Scientist: The target is thioredoxin from Paraliobacillus: MVPIVKDNLPVADELGAMTFIHSPFCGTCHLARQILVKIEEEAGKNLFNEMNAALFPAFMQNKKIESVPCLFTISMNGEEQRIYSFEKMAQLSSALTHNG

The starting binder is an antibody Fv: VH: EVQLVESGGGLVQPGGSLRLSCAASGFTFSDYDMSWVRQAPGKGLEWVSVISDDGDTRYADSVKGRFTISRHNSKNTLYLQMNSLRAEDTAVYYCARYYVSLDVWGQGTTVTVSS VL: DIVMTQSPSFLSASVGDRVTITCRASQGSEKTLLAWYQQKPGKAPKLLIYAASILQSGVPSRFSGSGSGTEFTLTISSLQPEDFATYYCQQYNDYGESTFGQGTKLEIK

Predicted complex (target, then binder):
């Protein structure tokens, strides 16, 4: 995954961006991270950004991120999704490797 | 090649103890969660225990307080210490790597608890 | 406690048939996932599908998984001789705690 830092924050707002939002205090983020890492391994490339929610409170508020882990996505049409379900994270991410 | 090889099974009397070992090879053992799953003769699969890469442990209610999962990362070895064994603990015990699911399994080792 | 119920418990089919096995969880969660395993007599289980629908590497494409929440399906699109086995579903959470279904034995007709 590609880490989001202050210098590259706009990358998380690009069309087609997929950002894994986590926290060091999140006991449930381990499995979500494994799902996304496994998908990147099968694709042989980075697919996701990685953002520590504690470092970007304005982004969390502006994008209305309610909890972690969250996979935040922006479609090519600019539609935003906030995915909290592990099944949906896996299904959406797998469709991207399947098509591409 | 990724491999898991269990050992330490055998015949034991009720109330006895056994320690199972699982030797891992072909992957970075310390990076992965590990699990024990058992199967009684002619029965289905039953999850027993899991240990995370950082040492957190969870147990099925049926074994909690009697079994202890552990790992020795420098030896690439997973363990299951089984105490206060009962007849219902008779099963084949599988070691498995946990990566999103149980993606690699050992061959199993047989534990028989009988008078 | 989570109970995983498979249907049917026993299935007889012919080579070339389309086979469907269902798995129902007593409870679902946004923090749980489902996997499917194949087990042949005297052998360890083999992972077929993880996260309800993702095919494990090296598993033939005739296997597929679907469903979400509490109801899930494993499908074999054209049954092969090597597919006669027992199939298990498993629900697991973010801590690795899990429950298996009782199994579905698939036999040759």

Where do they meet?

Colleague: On the target's helical stretch from T28 to E42 and a neighbouring patch from Y84 to S94. All structures and outcomes here are computed predictions, not measurements. Numbering is sequential along each chain. I label binder residues heavy or light, and unlabelled residues are the target's. Each candidate is compared with its parent, the best design so far.

Scientist: What does light E30Y do?

Colleague: The glutamate lies against Y84 and S85, and its backbone hydrogen-bonds to that of F86. With tyrosine, the candidate ranks far worse. It has no reliable pose, so I can only infer that the ring fits this edge poorly.

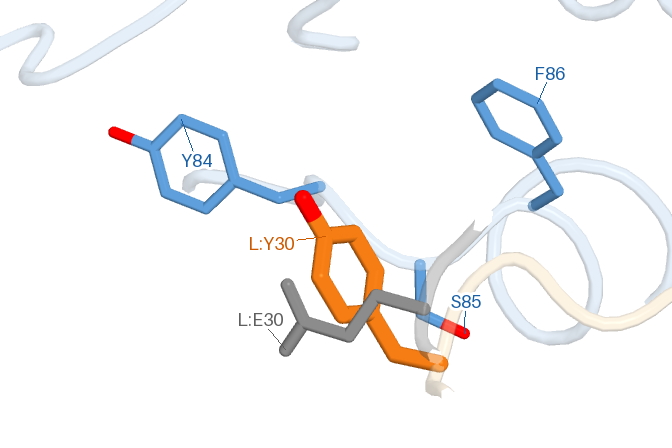
Light E30Y overlaid on the parent's pose near Y84, S85 and F86, with the old side chain gray, the new one orange and target residues blue. The close-ups each come from a single predicted structure, whose polar contacts are dashed; the text goes by what most predictions agree on, which may be fewer bonds.

Scientist: And light Y50W?

Colleague: This framework tyrosine rests on K38 and hydrogen-bonds to E42. Computed binding goes down sharply, and the binder's placement becomes uncertain. Tryptophan lacks the hydroxyl and may be too bulky.

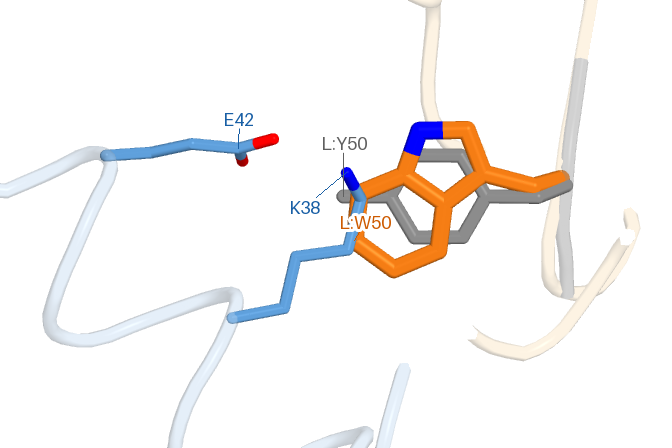
Light Y50W overlaid on the parent's pose beside K38 and E42.

Scientist: What about heavy D33H with heavy Y99N?

Colleague: The aspartate touches and hydrogen-bonds to H30. The tyrosine lies along Q34, K38 and E41, hydrogen-bonding to E41 and the K38 backbone. The pair is predicted to be very damaging, and no dependable pose emerges. Both changes could disrupt polar contacts, so neither can be singled out.

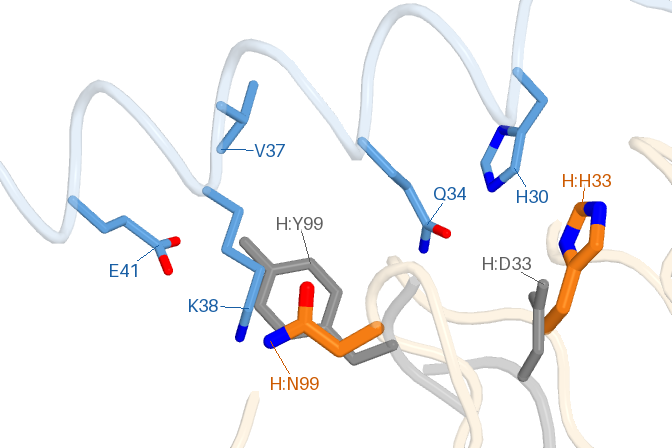
Heavy D33H and Y99N with target H30, Q34, K38 and E41.

Scientist: How does light Y50L fare?

Colleague: It replaces the same tyrosine at K38 and E42, and the candidate ranks worse, with its docking unresolved. Taken with tryptophan, this suggests that hydrophobicity cannot substitute for tyrosine's shape and hydroxyl.

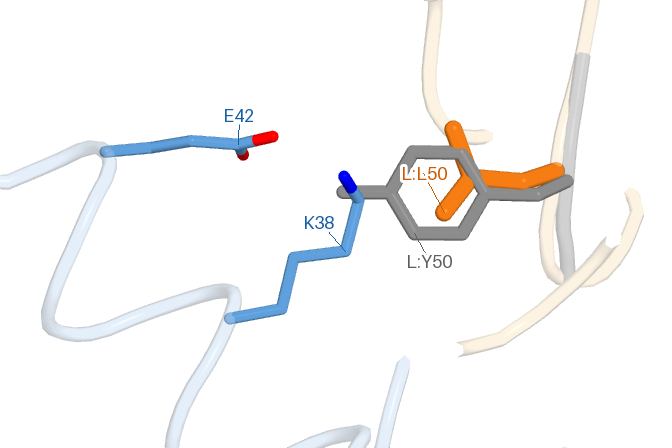
Light Y50L overlaid on the parent's pose beside K38 and E42.

Scientist: And heavy Y99R together with light N93W?

Colleague: The tyrosine spans Q34, K38 and E41, while the asparagine only grazes L31. This is expected to be a much weaker binder. Without a trustworthy pose, losing the heavy-chain ring and crowding the light-chain loop are both plausible causes.

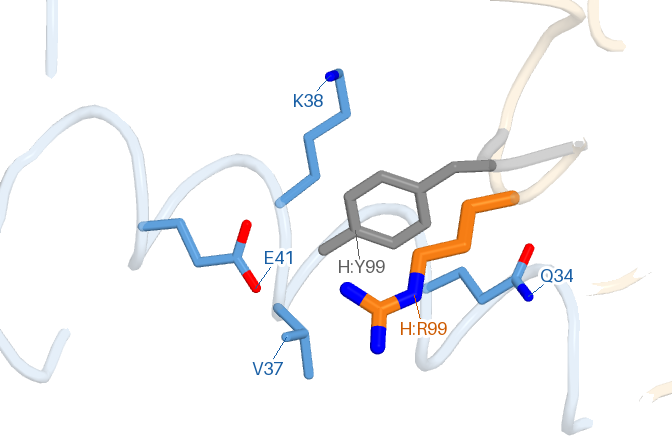
Heavy Y99R overlaid on the parent's pose near Q34, V37, K38 and E41.

Scientist: What happens with light N93G?

Colleague: The asparagine has just that glancing contact with L31. The candidate ranks better and becomes the parent. Glycine also hardly reaches L31, but light Y95 now settles against H30. A more flexible CDR-L3 may let neighbouring residues fit better.

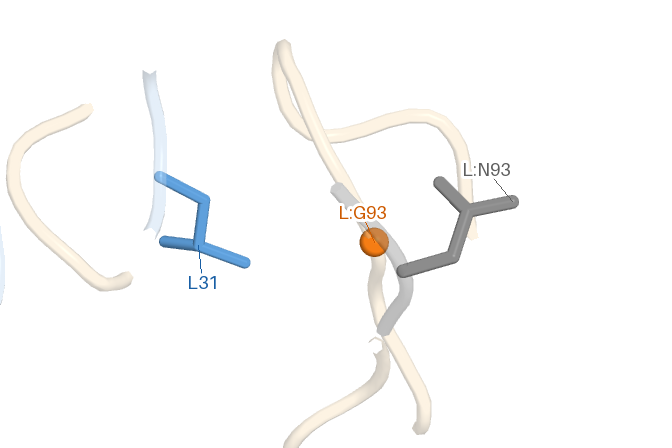
Light N93G beside target L31.

Scientist: And light E30D?

Colleague: In this parent, the glutamate touches S85 and keeps its backbone bond to F86. Shortening it is expected to hurt badly, and no convincing pose remains. The charge is unchanged, so glutamate's length and shape probably matter.

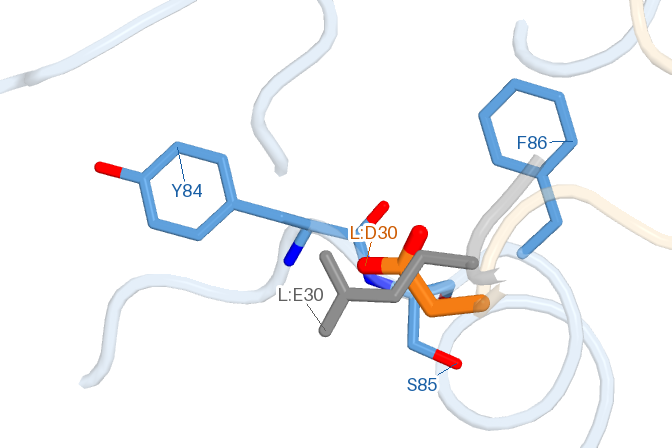
Light E30D overlaid on the parent's pose near Y84, S85 and F86.

Scientist: What does heavy V100L do?

Colleague: The valine nestles among Q34, I35 and K38, with a hydrogen bond from its backbone to Q34. Computed binding goes far down. The pose is uncertain, but leucine may be too long to sit so close to the helix.

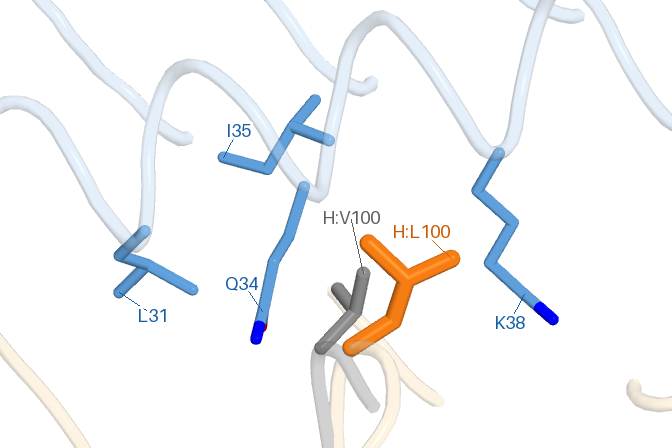
Heavy V100L overlaid on the parent's pose among L31, Q34, I35 and K38.

Scientist: How about light L34R?

Colleague: That leucine makes no consistent target contact. The change is predicted to be advantageous and is carried forward. Arginine lies against E87, forming a salt bridge and a backbone hydrogen bond, while the light A51 backbone gains a bond to Q91. Pairing with the acidic E87 is the likely benefit.

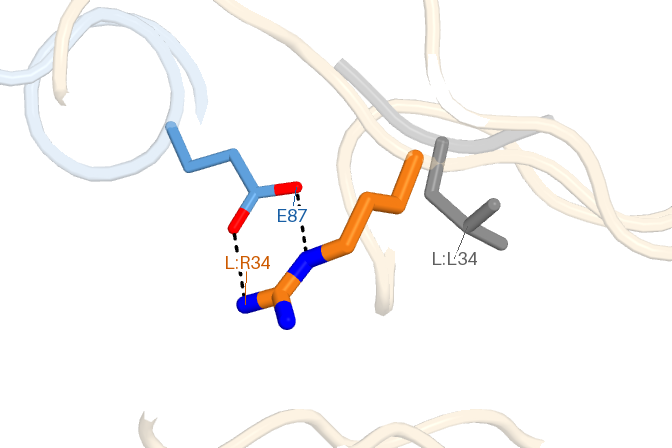
Light L34R beside target E87.

Scientist: And heavy V100L on this new parent?

Colleague: Valine still contacts Q34, I35 and K38, and the candidate again ranks worse. This time leucine is modelled against those same residues, but without the backbone bond to Q34. Heavy Y99 also loses its packing against Q34 and E41 and its bond to the K38 backbone. The extra bulk seems to unseat the loop.

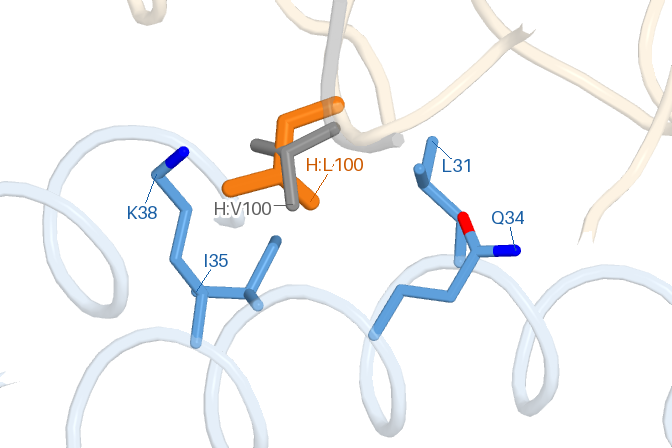
Heavy V100L among target L31, Q34, I35 and K38.

Scientist: What about light L33Q?

Colleague: The leucine bridges both parts of the site, touching L31, I35, F86 and E87. Glutamine is expected to give a weaker binder. It merely brushes I35 and E87, and the bonds from heavy D33 to Q34 and light A51 to Q91 disappear. A polar amide probably suits this largely hydrophobic patch poorly.

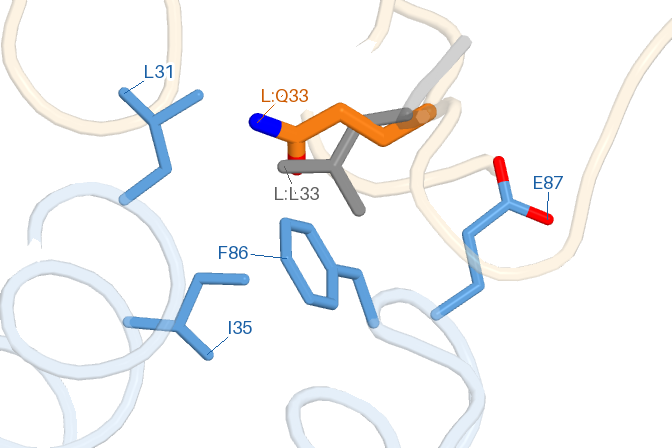
Light L33Q with target L31, I35, F86 and E87.

Scientist: And light K31N?

Colleague: The lysine leans on T28 and F86 and hydrogen-bonds to T28. Computed binding goes down. Asparagine keeps the packing but loses the bond, perhaps for lack of reach.

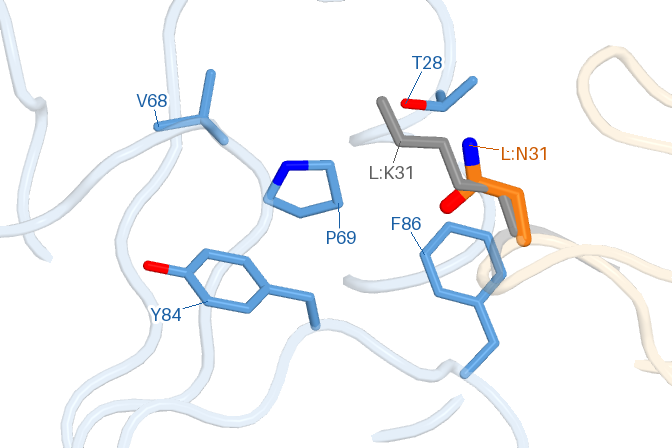
Light K31N near target T28, Y84 and F86.

Scientist: How does light I54P do?

Colleague: The isoleucine sits on A90, and the change is predicted to be damaging. Proline still touches A90, but light A51 and light S53 lose their hydrogen bonds to Q91. Its constrained backbone may reshape CDR-L2, and gains at E42 and E87 apparently do not compensate.

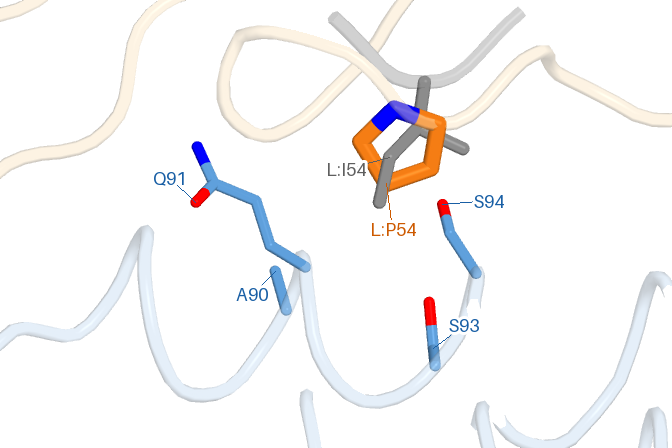
Light I54P near target A90, Q91, S93 and S94.

Scientist: What about light Y95R?

Colleague: The tyrosine rests against H30. Arginine is predicted to be tolerated, ranking about level, so the parent stays. It contacts G27 instead. Hydrogen bonds to Q34 and L31 are lost while light Y50 bonds to E42, so gains and losses may cancel.

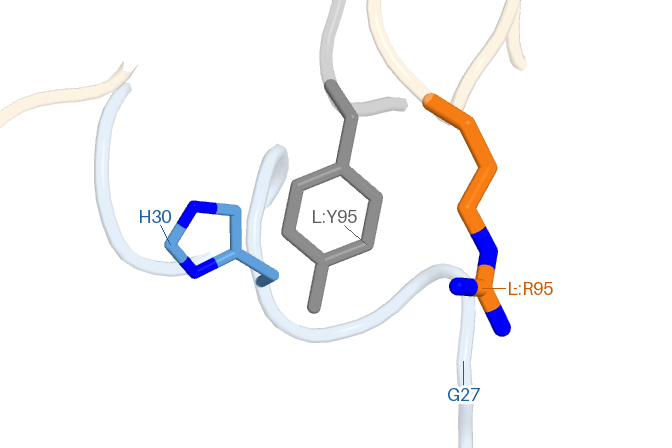
Light Y95R with target G27 and H30.

Scientist: And heavy Y99W?

Colleague: The tyrosine covers Q34, K38 and E41, bonding to E41 and the K38 backbone. Computed binding is essentially unchanged, and the parent is kept. Tryptophan loses those bonds but covers the same residues plus V37. Broader aromatic packing may offset the loss.

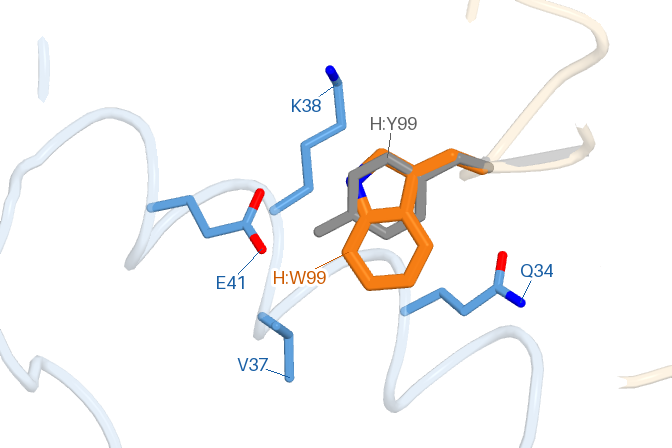
Heavy Y99W along target Q34, V37, K38 and E41.

Scientist: What happens with light G93N plus light D94G?

Colleague: The glycine skims L31. The aspartate touches T28, H30 and L31 and bonds to the L31 backbone. The pair is expected to help, and this candidate becomes the parent. The restored asparagine still only skims L31, and the new glycine lightly touches G27, T28, L31 and F86. Light Y95 shifts from H30 to G27 and T28. Moving the glycine may let the loop settle differently, though the contacts alone don't explain the gain.

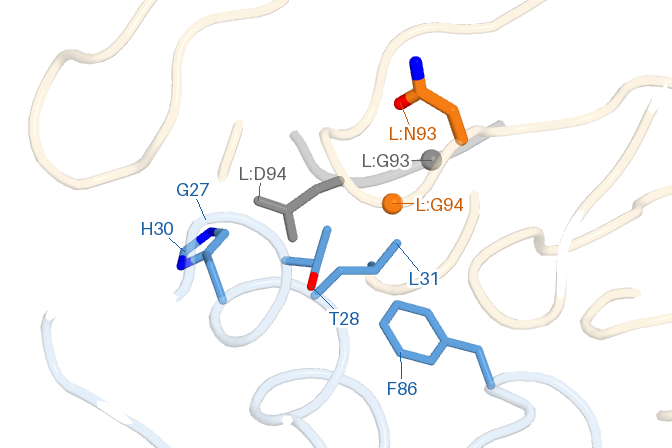
Light G93N and D94G near target G27, T28, H30, L31 and F86.

Scientist: And heavy Y32D with light R34G?

Colleague: The tyrosine scarcely reaches E41, while the arginine holds the salt bridge to E87. The candidate ranks far worse and cannot be placed reliably. Losing the bridge is a likely cause, but a new negative charge near E41 could also contribute.

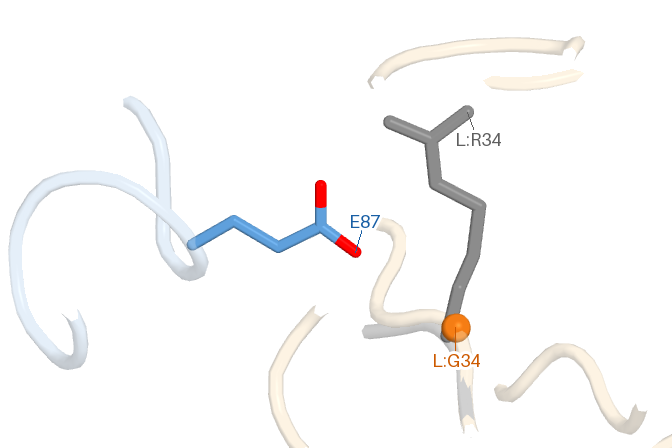
Light R34G overlaid on the parent's pose beside E87.

Scientist: Which design is best overall?

Colleague: The one carrying light L34R and light D94G, with light N93 restored. It ranks far better than the start, and its interface is confidently predicted. Its sequence is: VH: EVQLVESGGGLVQPGGSLRLSCAASGFTFSDYDMSWVRQAPGKGLEWVSVISDDGDTRYADSVKGRFTISRHNSKNTLYLQMNSLRAEDTAVYYCARYYVSLDVWGQGTTVTVSS VL: DIVMTQSPSFLSASVGDRVTITCRASQGSEKTLRAWYQQKPGKAPKLLIYAASILQSGVPSRFSGSGSGTEFTLTISSLQPEDFATYYCQQYNGYGESTFGQGTKLEIK

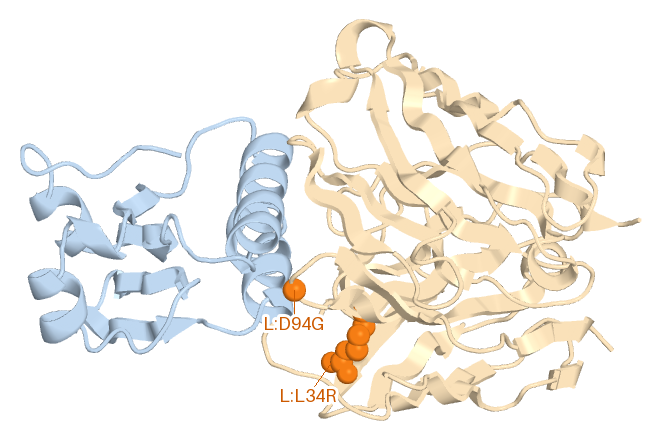
The final complex, with the target pale blue, the binder pale orange and side chains that differ from the start as orange spheres.

Scientist: So what does this target want from a binder?

Colleague: Along the helix, the predictions favor a compact valine at heavy 100 against Q34 and I35, a tyrosine or tryptophan at heavy 99 over K38 and E41, and a tyrosine at light 50 near K38 and E42. Heavy D33 bonds to H30 and Q34, though its contribution is never isolated.

In CDR-L1, they favor glutamate at light 30 beside the F86 backbone, a long hydrogen-bond donor at light 31 for T28, a hydrophobic leucine at light 33, and arginine at light 34 to pair with E87. Glycine at light 93 or, better, light 94 appears useful, while light 95 accepts tyrosine or arginine.

They disfavor enlarging heavy V100, making light L33 polar, shortening light K31, or placing proline at light 54, near the bonds to Q91. Even seemingly conservative changes at light E30 and light Y50 are expected to weaken binding sharply.